Scientist: The target is the HigA family addiction module antitoxin from Pseudomonas: MKHSHPGPLLTRRYLEPLGLKAQDLAVAMGISKSQLSRVLNGKCAITADVALRLEFVLGASAEMWMNVQREHDLAVSREGFDASKLTCLTHLWNDKGLEGEGSK

The starting nanobody, numbered sequentially along its chain, is: QVQLVESGGGLVQPGGSLRLSCVDSRSISDRTIGNWYRQAPGKERELVAALFLHDQTVYADSVKGRFTISRDNAKNTVYLQMRDLKPEDTAVYYCNLFDTVTGEASPWGQGTQVTVSS

Here is the predicted structure of the unmutated complex.
């Protein structure tokens, strides 16, 4: 239900049970410690490249990491989203909405 | 229940060698991440070596070039070959296995004592 950044998930599900520091995983992934630390701390997104490296090294699917990142990004954006100056166009083809907007 | 046993420790002189074994009742495969840790008295447990998927290995700086982690799937065993042992290597050594198929780590075992002294 919560859509936390994938960084804490990586820490809780992998680093902690394995007893690994960020540097240990970064070496295995072939990326810098600073790059990995930013992801772990939620300061930047997991990219597709990072997700593929995680899949290679740890076995969790790249799709899983990207889905967690996607859900996080939408949750954050929805919290501040303001539709008051937008126009729903579903009336152009009927009075029903595809995203829950338009006519019923 | 999974049961993990470390063995192969002992008393050795500086410069000596030991090979530690980590045996698990579960099958070990190319999909298993294996790790060795150590804990000296009064210190925190630290990673010594890790064997990730695709034979990617990571070593603590203090043991690089001296220790080698490996796996024998037929024997369900992960090894730590230790060479050129130093008094600083004295600790209880622990193994941990992570099954990437199930997403579960092994429980910690009791460890095996390595003592390096004259």
């Amino acid at each position: 239900m919560k859509h936390s950044h994938p960084g804490p998930l990586l820490t809780r599900r992998y680093l902690e049970p394995l007893g690994l520091k960020a540097q240990d995983l970064a070496v295995a992934m072939g990326i810098s410690k600073s790059q990995l630390s930013r992801v772990l701390n939620g300061k930047c997104a997991i990219t597709a490249d990072v997700a593929l490296r995680l899949e290679f090294v740890l076995g969790a699917s790249a799709e899983m990491w990207m889905n967690v990142q996607r859900e996080h990004d939408l949750a954050v954006s929805r919290e501040g989203f303001d539709a008051s100056k937008l126009t729903c166009l579903t009336h152009l083809w009927n009075d029903k909405g595809l995203e829950g907007e338009g006519s019923k | 229940q999974v049961q993990l046993v470390e063995s192969g420790g002992g008393l050795v002189q500086p410069g000596g060698s030991l090979r530690l074994s980590c045996v698990d009742s579960r099958s070990i495969s190319d999909r298993t991440i294996g790790n060795w840790y150590r804990q000296a008295p009064g210190k925190e447990r630290e990673l010594v070596a890790a064997l990730f998927l695709h034979d990617q290995t990571v070593y603590a700086d203090s043991v690089k070039g001296r220790f080698t982690i490996s796996r024998d799937n037929a024997k369900n065993t992960v090894y730590l070959q230790m060479r050129d042992l130093k008094p600083e290597d004295t600790a209880v050594y622990y193994c941990n296995l992570f099954d990437t198929v199930t997403g579960e780590a092994s429980p910690w075992g009791q460890g095996t004592q390595v003592t390096v002294s004259s």

Colleague: All structures and outcomes here are model predictions, untested by experiment.

Scientist: The first round gives the binder arginine in place of Ile33, tryptophan in place of Leu53, lysine in place of Asn96 and tyrosine in place of Phe98. Which binds more strongly, this or the starting reference?

Colleague: The reference, by a wide predicted margin. The variant has no reliable placement. Binder Ile33, Leu53 and Phe98 all meet target leucines, Leu18 or Leu58, so charge or bulk may suit them poorly, but no single mutation can be blamed.

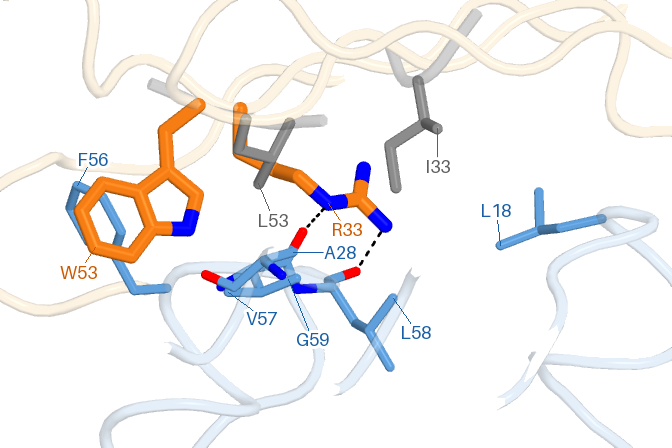
Tryptophan in place of Leu53 and arginine in place of Ile33 near target Leu18, Val57 and Leu58, with old side chains gray, new ones orange and target residues blue. Dashes in these pictures mark polar contacts in a single prediction; the text goes by what most predictions agree on, which may be fewer bonds.

Scientist: Should isoleucine in place of Gln56, in CDR2, make binding worse?

Colleague: No, it is predicted to bind far better. Glutamine rests against target Phe56, while isoleucine also reaches Ala28, probably suiting these nonpolar helix residues better than an amide does. Binder Asn35 gains a hydrogen bond to the target's Leu18 backbone, though binder Val58 leaves target Asp24. This becomes the reference.

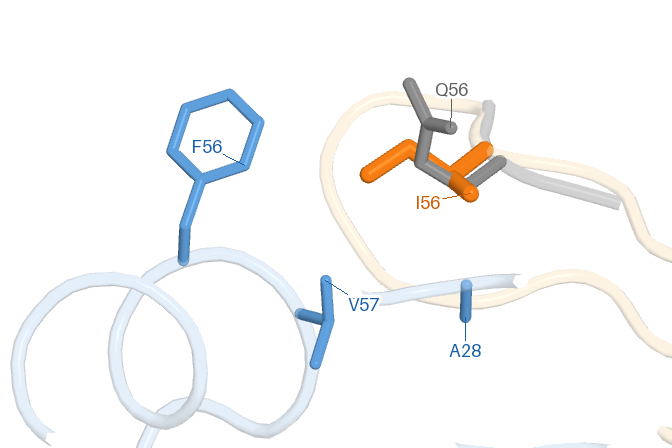
Isoleucine in place of Gln56 beside target Ala28, Phe56 and Val57.

Scientist: Is complex formation favoured by tyrosine in place of Val58?

Colleague: It is heavily disfavoured in the prediction, with no dependable pose. This CDR2 valine lies against target Val27 and Ala28, where a large ring may fit poorly.

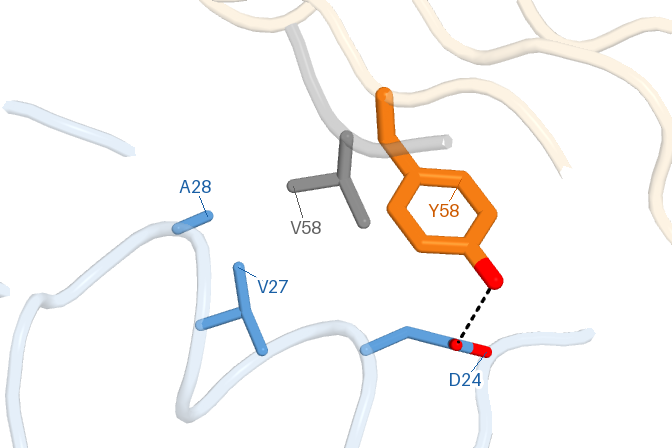
Tyrosine in place of Val58 near target Asp24, Val27 and Ala28.

Scientist: Does leucine in place of Thr100, in CDR3, favour binding?

Colleague: The model strongly disfavours it. Either residue contacts target Leu58, but binder Asn35 and Tyr37 lose their hydrogen bonds to the target backbone at Leu18 and Gly19, respectively. The larger side chain may shift the binder.

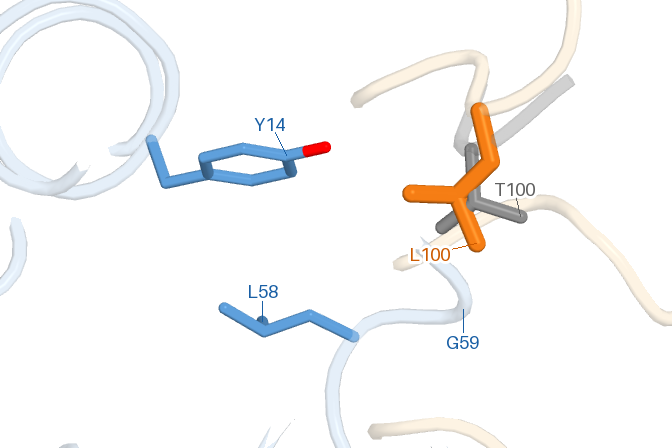
Leucine in place of Thr100 near target Tyr14, Leu58 and Gly59.

Scientist: Should I expect isoleucine in place of Leu53 to boost binding?

Colleague: No, expect a decline. This CDR2 leucine contacts target Val57 and Leu58 and forms a backbone-to-backbone hydrogen bond with Val57. Isoleucine trades Leu58 for target Phe56 and loses that bond, suggesting that shape matters even between isomers.

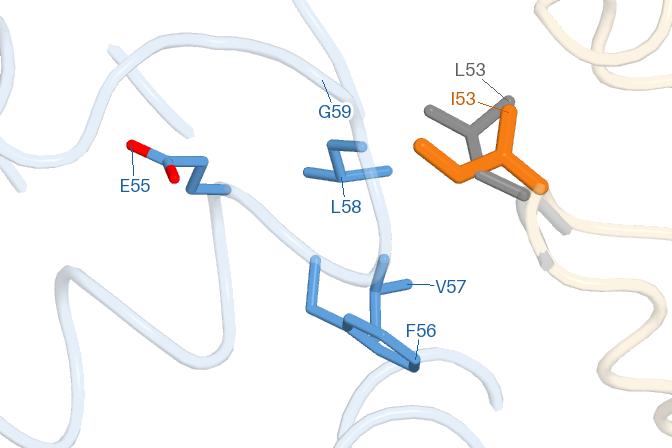
Isoleucine in place of Leu53 beside target Phe56, Val57 and Leu58.

Scientist: How does the reference rank against isoleucine in place of Arg31, aspartate in place of Asn35, methionine in place of Leu53 and arginine in place of Ile56?

Colleague: The reference is predicted to bind much more strongly. The variant's placement is uncertain. Arginine brings charge to the nonpolar contact with target Ala28 and Phe56, which is one possible cause.

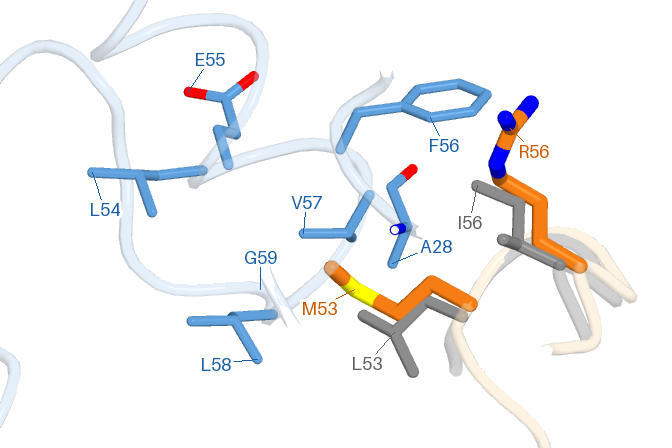
Methionine in place of Leu53 and arginine in place of Ile56, overlaid on the reference pose near target Ala28, Phe56 and Val57.

Scientist: Would binding suffer with lysine in place of Arg31, aspartate in place of Asn35, glutamate in place of Leu53 and serine in place of Thr100?

Colleague: Yes, it is predicted to be far worse, without a credible pose. Aspartate lacks the amide that could donate a hydrogen bond to the target's Leu18 backbone, and glutamate puts charge by target Val57 and Leu58. Either might contribute.

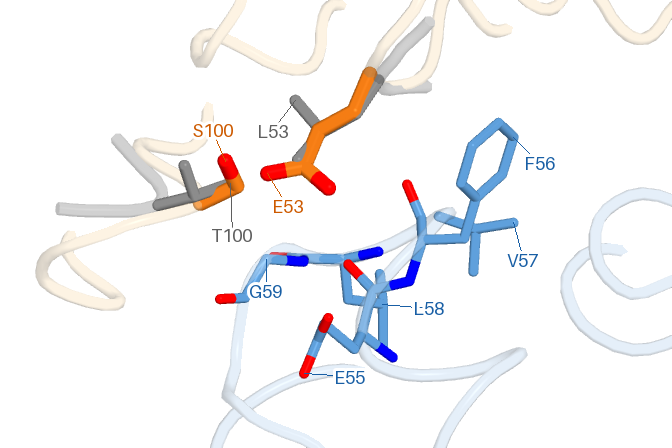
Glutamate in place of Leu53 and serine in place of Thr100, overlaid on the reference pose near target Val57 and Leu58.

Scientist: Is the complex favoured by tyrosine in place of Arg31, leucine in place of Ile33, valine in place of Leu53 and arginine in place of Ile56?

Colleague: It is strongly disfavoured, and the model settles on no arrangement. Binder Arg31 only grazes target Gly59, so I would sooner suspect the reshaped hydrophobic contacts or the charge at binder position 56.

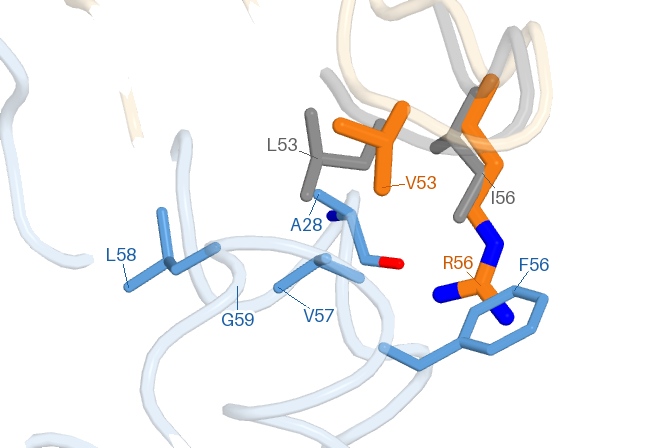
Valine in place of Leu53 and arginine in place of Ile56, overlaid on the reference pose near target Ala28, Phe56 and Leu58.

Scientist: Do asparagine in place of Ile33, arginine in place of Leu53, tyrosine in place of Ile56 and glycine in place of Asn96 favour binding?

Colleague: They greatly disfavour it in the model, leaving the pose unresolved. Both binder Ile33 and Leu53 give way to polar residues, plausibly a poor match for target Leu58.

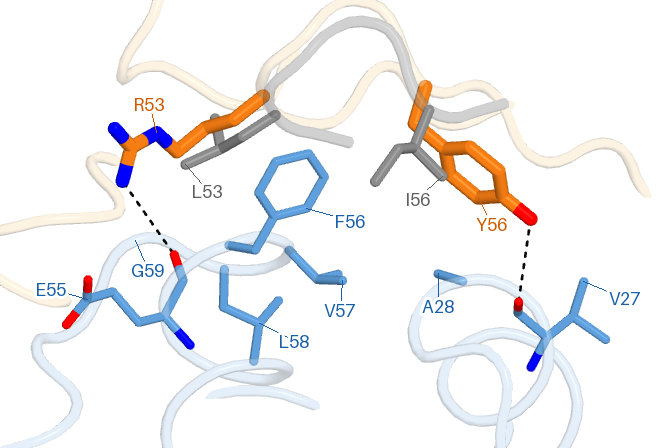
Arginine in place of Leu53 and tyrosine in place of Ile56 near target Ala28, Phe56 and Leu58.

Scientist: Is a boost likely from phenylalanine in place of Leu53?

Colleague: No, expect a steep decline. The ring keeps leucine's contacts and backbone bond, and adds target Gly59. Binder Val58 regains target Asp24, while binder Asn35 loses its bond to target Leu18. These contacts don't readily explain so large a drop.

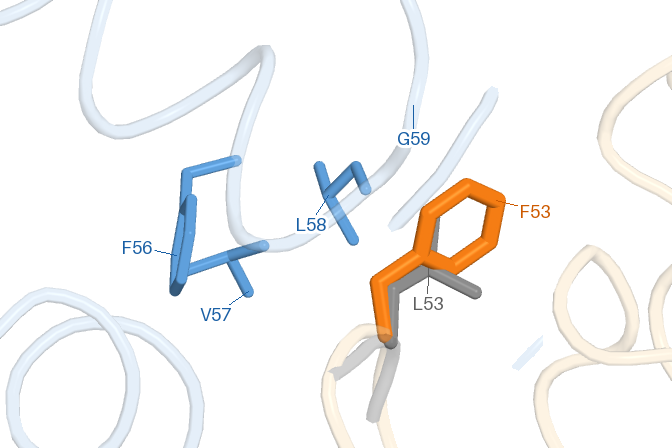
Phenylalanine in place of Leu53 beside target Val57, Leu58 and Gly59.

Scientist: Rank leucine in place of Asn35, glycine in place of Phe52, leucine in place of His54 and phenylalanine in place of Thr100 against the reference.

Colleague: The reference is far ahead in predicted binding. The variant cannot be placed with confidence. It removes the binder's Phe52 ring, which spans target Leu20, Ala28, Val57 and Leu58, and its His54 side chain, which hydrogen-bonds to the target's Phe56 backbone. Both losses could be costly.

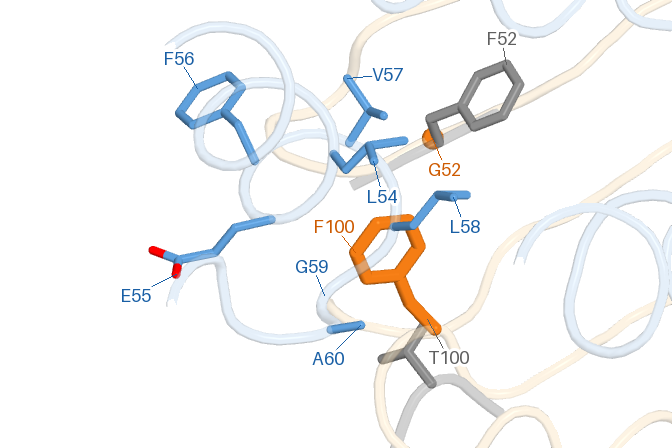
Phenylalanine in place of Thr100 and glycine in place of Phe52, overlaid on the reference pose near target Val57 and Leu58.

Scientist: Should valine in place of Ile33, glycine in place of Asn35, proline in place of Ile56 and histidine in place of Asn96 weaken binding?

Colleague: Yes, greatly, by prediction. Histidine gains a hydrogen bond to the target's Pro17 backbone and leans on Leu18. However, valine misses target Leu58, proline loses target Phe56, and the backbone bonds from binder positions 35 and 37 to target Leu18 and Gly19 disappear. The losses seem to dominate.

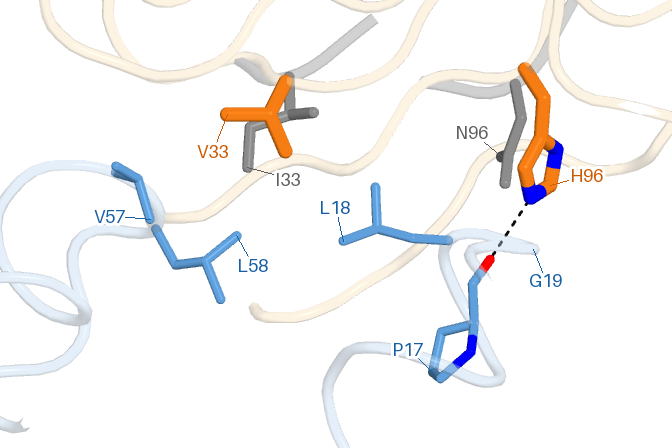
Valine in place of Ile33 and histidine in place of Asn96 near target Pro17, Leu18 and Leu58.

Scientist: Is complex formation favoured by tyrosine in place of Ile33, leucine in place of Val58, tryptophan in place of Phe98 and asparagine in place of Ala105?

Colleague: It is sharply disfavoured in the model, and no trustworthy pose emerges. Every side chain grows, perhaps crowding the interface, including where binder Phe98 fits against target Tyr14, Pro17 and Leu18.

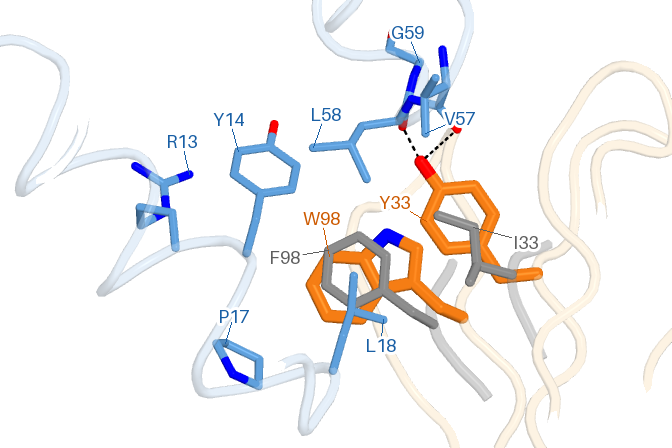
Tyrosine in place of Ile33 and tryptophan in place of Phe98 near target Tyr14, Leu18 and Leu58.

Scientist: Do glycine in place of Arg31, aspartate in place of Asn35, arginine in place of Leu53 and valine in place of Ile56 favour binding?

Colleague: They strongly disfavour predicted binding, and the binder's position is unclear. Charges facing target Leu18 and Leu58 may be responsible, though neither is tried alone.

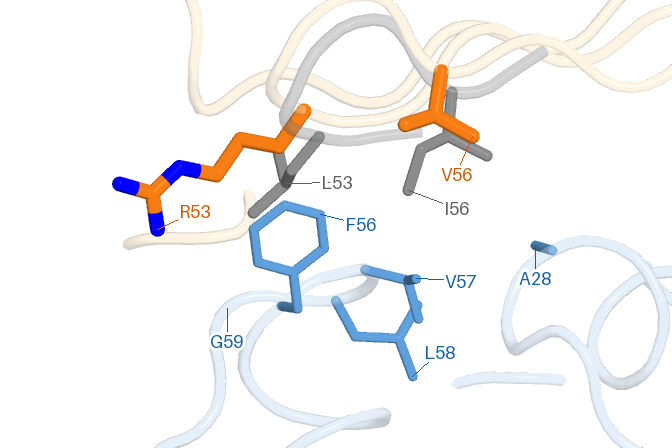
Arginine in place of Leu53 and valine in place of Ile56, overlaid on the reference pose near target Phe56, Val57 and Leu58.

Scientist: Should I expect a boost from valine in place of Asn35, histidine in place of Asn96, glycine in place of Thr100 and leucine in place of Gly103?

Colleague: Yes, a boost is predicted, and this becomes the reference. In CDR3, histidine hydrogen-bonds to the target's Pro17 backbone, glycine gives up target Leu58 but bonds through its own backbone to target Tyr14, and leucine newly rests against that tyrosine. Binder Ala105 leaves Pro17, and valine forfeits the hydrogen bond to target Leu18, so that bond appears dispensable here. The credit belongs to the set.

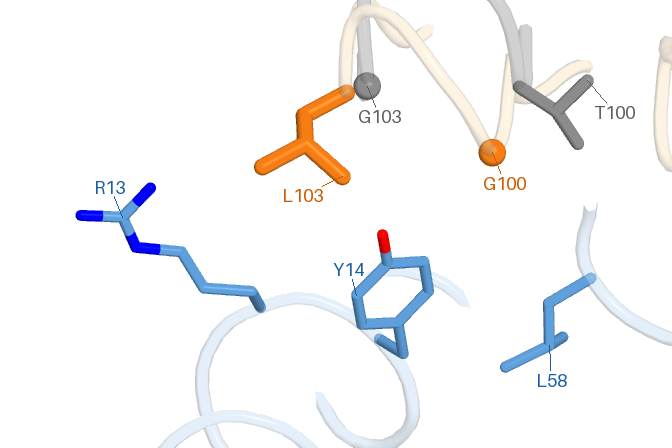
Glycine in place of Thr100 and leucine in place of Gly103 near target Arg13, Tyr14 and Leu58.

Scientist: Which binds more strongly, the reference or leucine in place of Ala105?

Colleague: The variant appears stronger in the model and becomes the reference. This CDR3 alanine now has no stable contact, whereas leucine reaches the nonpolar ring of target Pro17. That seems to outweigh binder Ile33 leaving target Leu18 and binder Tyr37 leaving target Gly19.

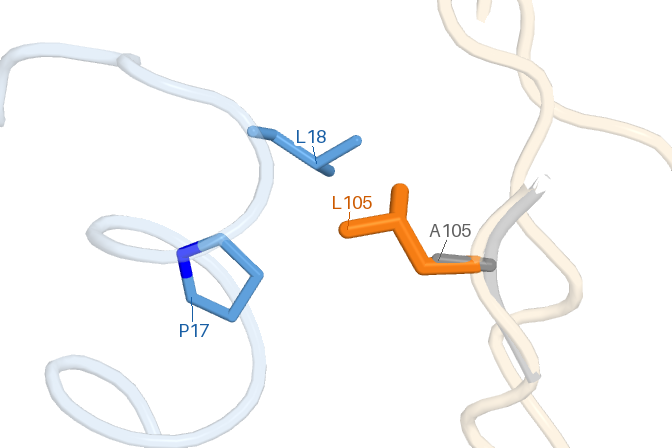
Leucine in place of Ala105 beside target Pro17 and Leu18.

Scientist: In this background, should tyrosine in place of Val58 bind worse?

Colleague: Yes, it is predicted to fall below the reference. Tyrosine keeps target Asp24 and Val27 and adds a hydrogen bond to Asp24, while binder Ile33 regains target Leu18. But it loses target Ala28, suggesting again that compact valine fits this helix better.

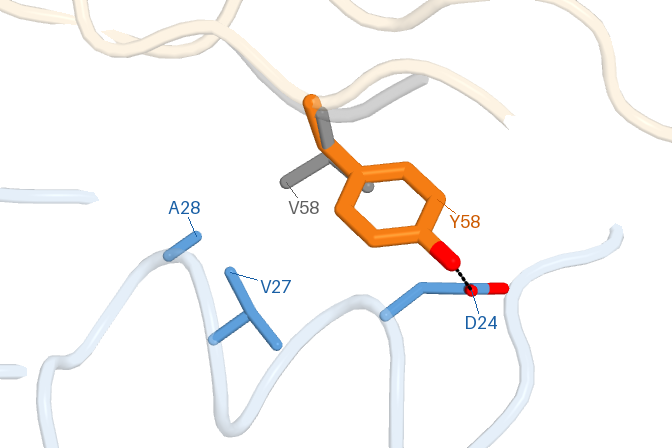
Tyrosine in place of Val58 beside target Asp24, Val27 and Ala28.

Scientist: Which design is best overall?

Colleague: The one carrying Val35, Ile56, His96, Gly100, Leu103 and Leu105, with a confidently modelled interface and far better predicted binding than the start: QVQLVESGGGLVQPGGSLRLSCVDSRSISDRTIGVWYRQAPGKERELVAALFLHDITVYADSVKGRFTISRDNAKNTVYLQMRDLKPEDTAVYYCHLFDGVTLELSPWGQGTQVTVSS

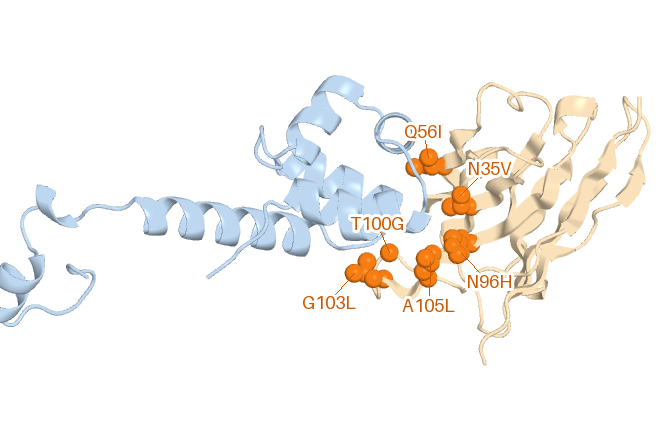
The final complex, with the target pale blue, the binder pale orange and side chains that differ from the start as orange spheres.

Scientist: What does this target want from a binder?

Colleague: The predictions favour closely fitted hydrophobic side chains on its helices. In CDR2, binder Phe52, Leu53, Ile56 and Val58 cover the patch around target Ala28, Phe56, Val57 and Leu58, helped by Ile33 from CDR1. In CDR3, binder Phe98, Leu103 and Leu105 cover target Tyr14, Pro17 and Leu18, and the binder's Gly100 backbone bonds to Tyr14. Binder Tyr37, Leu53 and His54 supply hydrogen bonds to the target backbone.

The predictions argue against replacing binder Leu53, even with isoleucine or phenylalanine, and against tyrosine at binder position 58 or leucine at 100. Charge facing the hydrophobic patch also looks unfavourable, though that evidence comes only from combined mutations.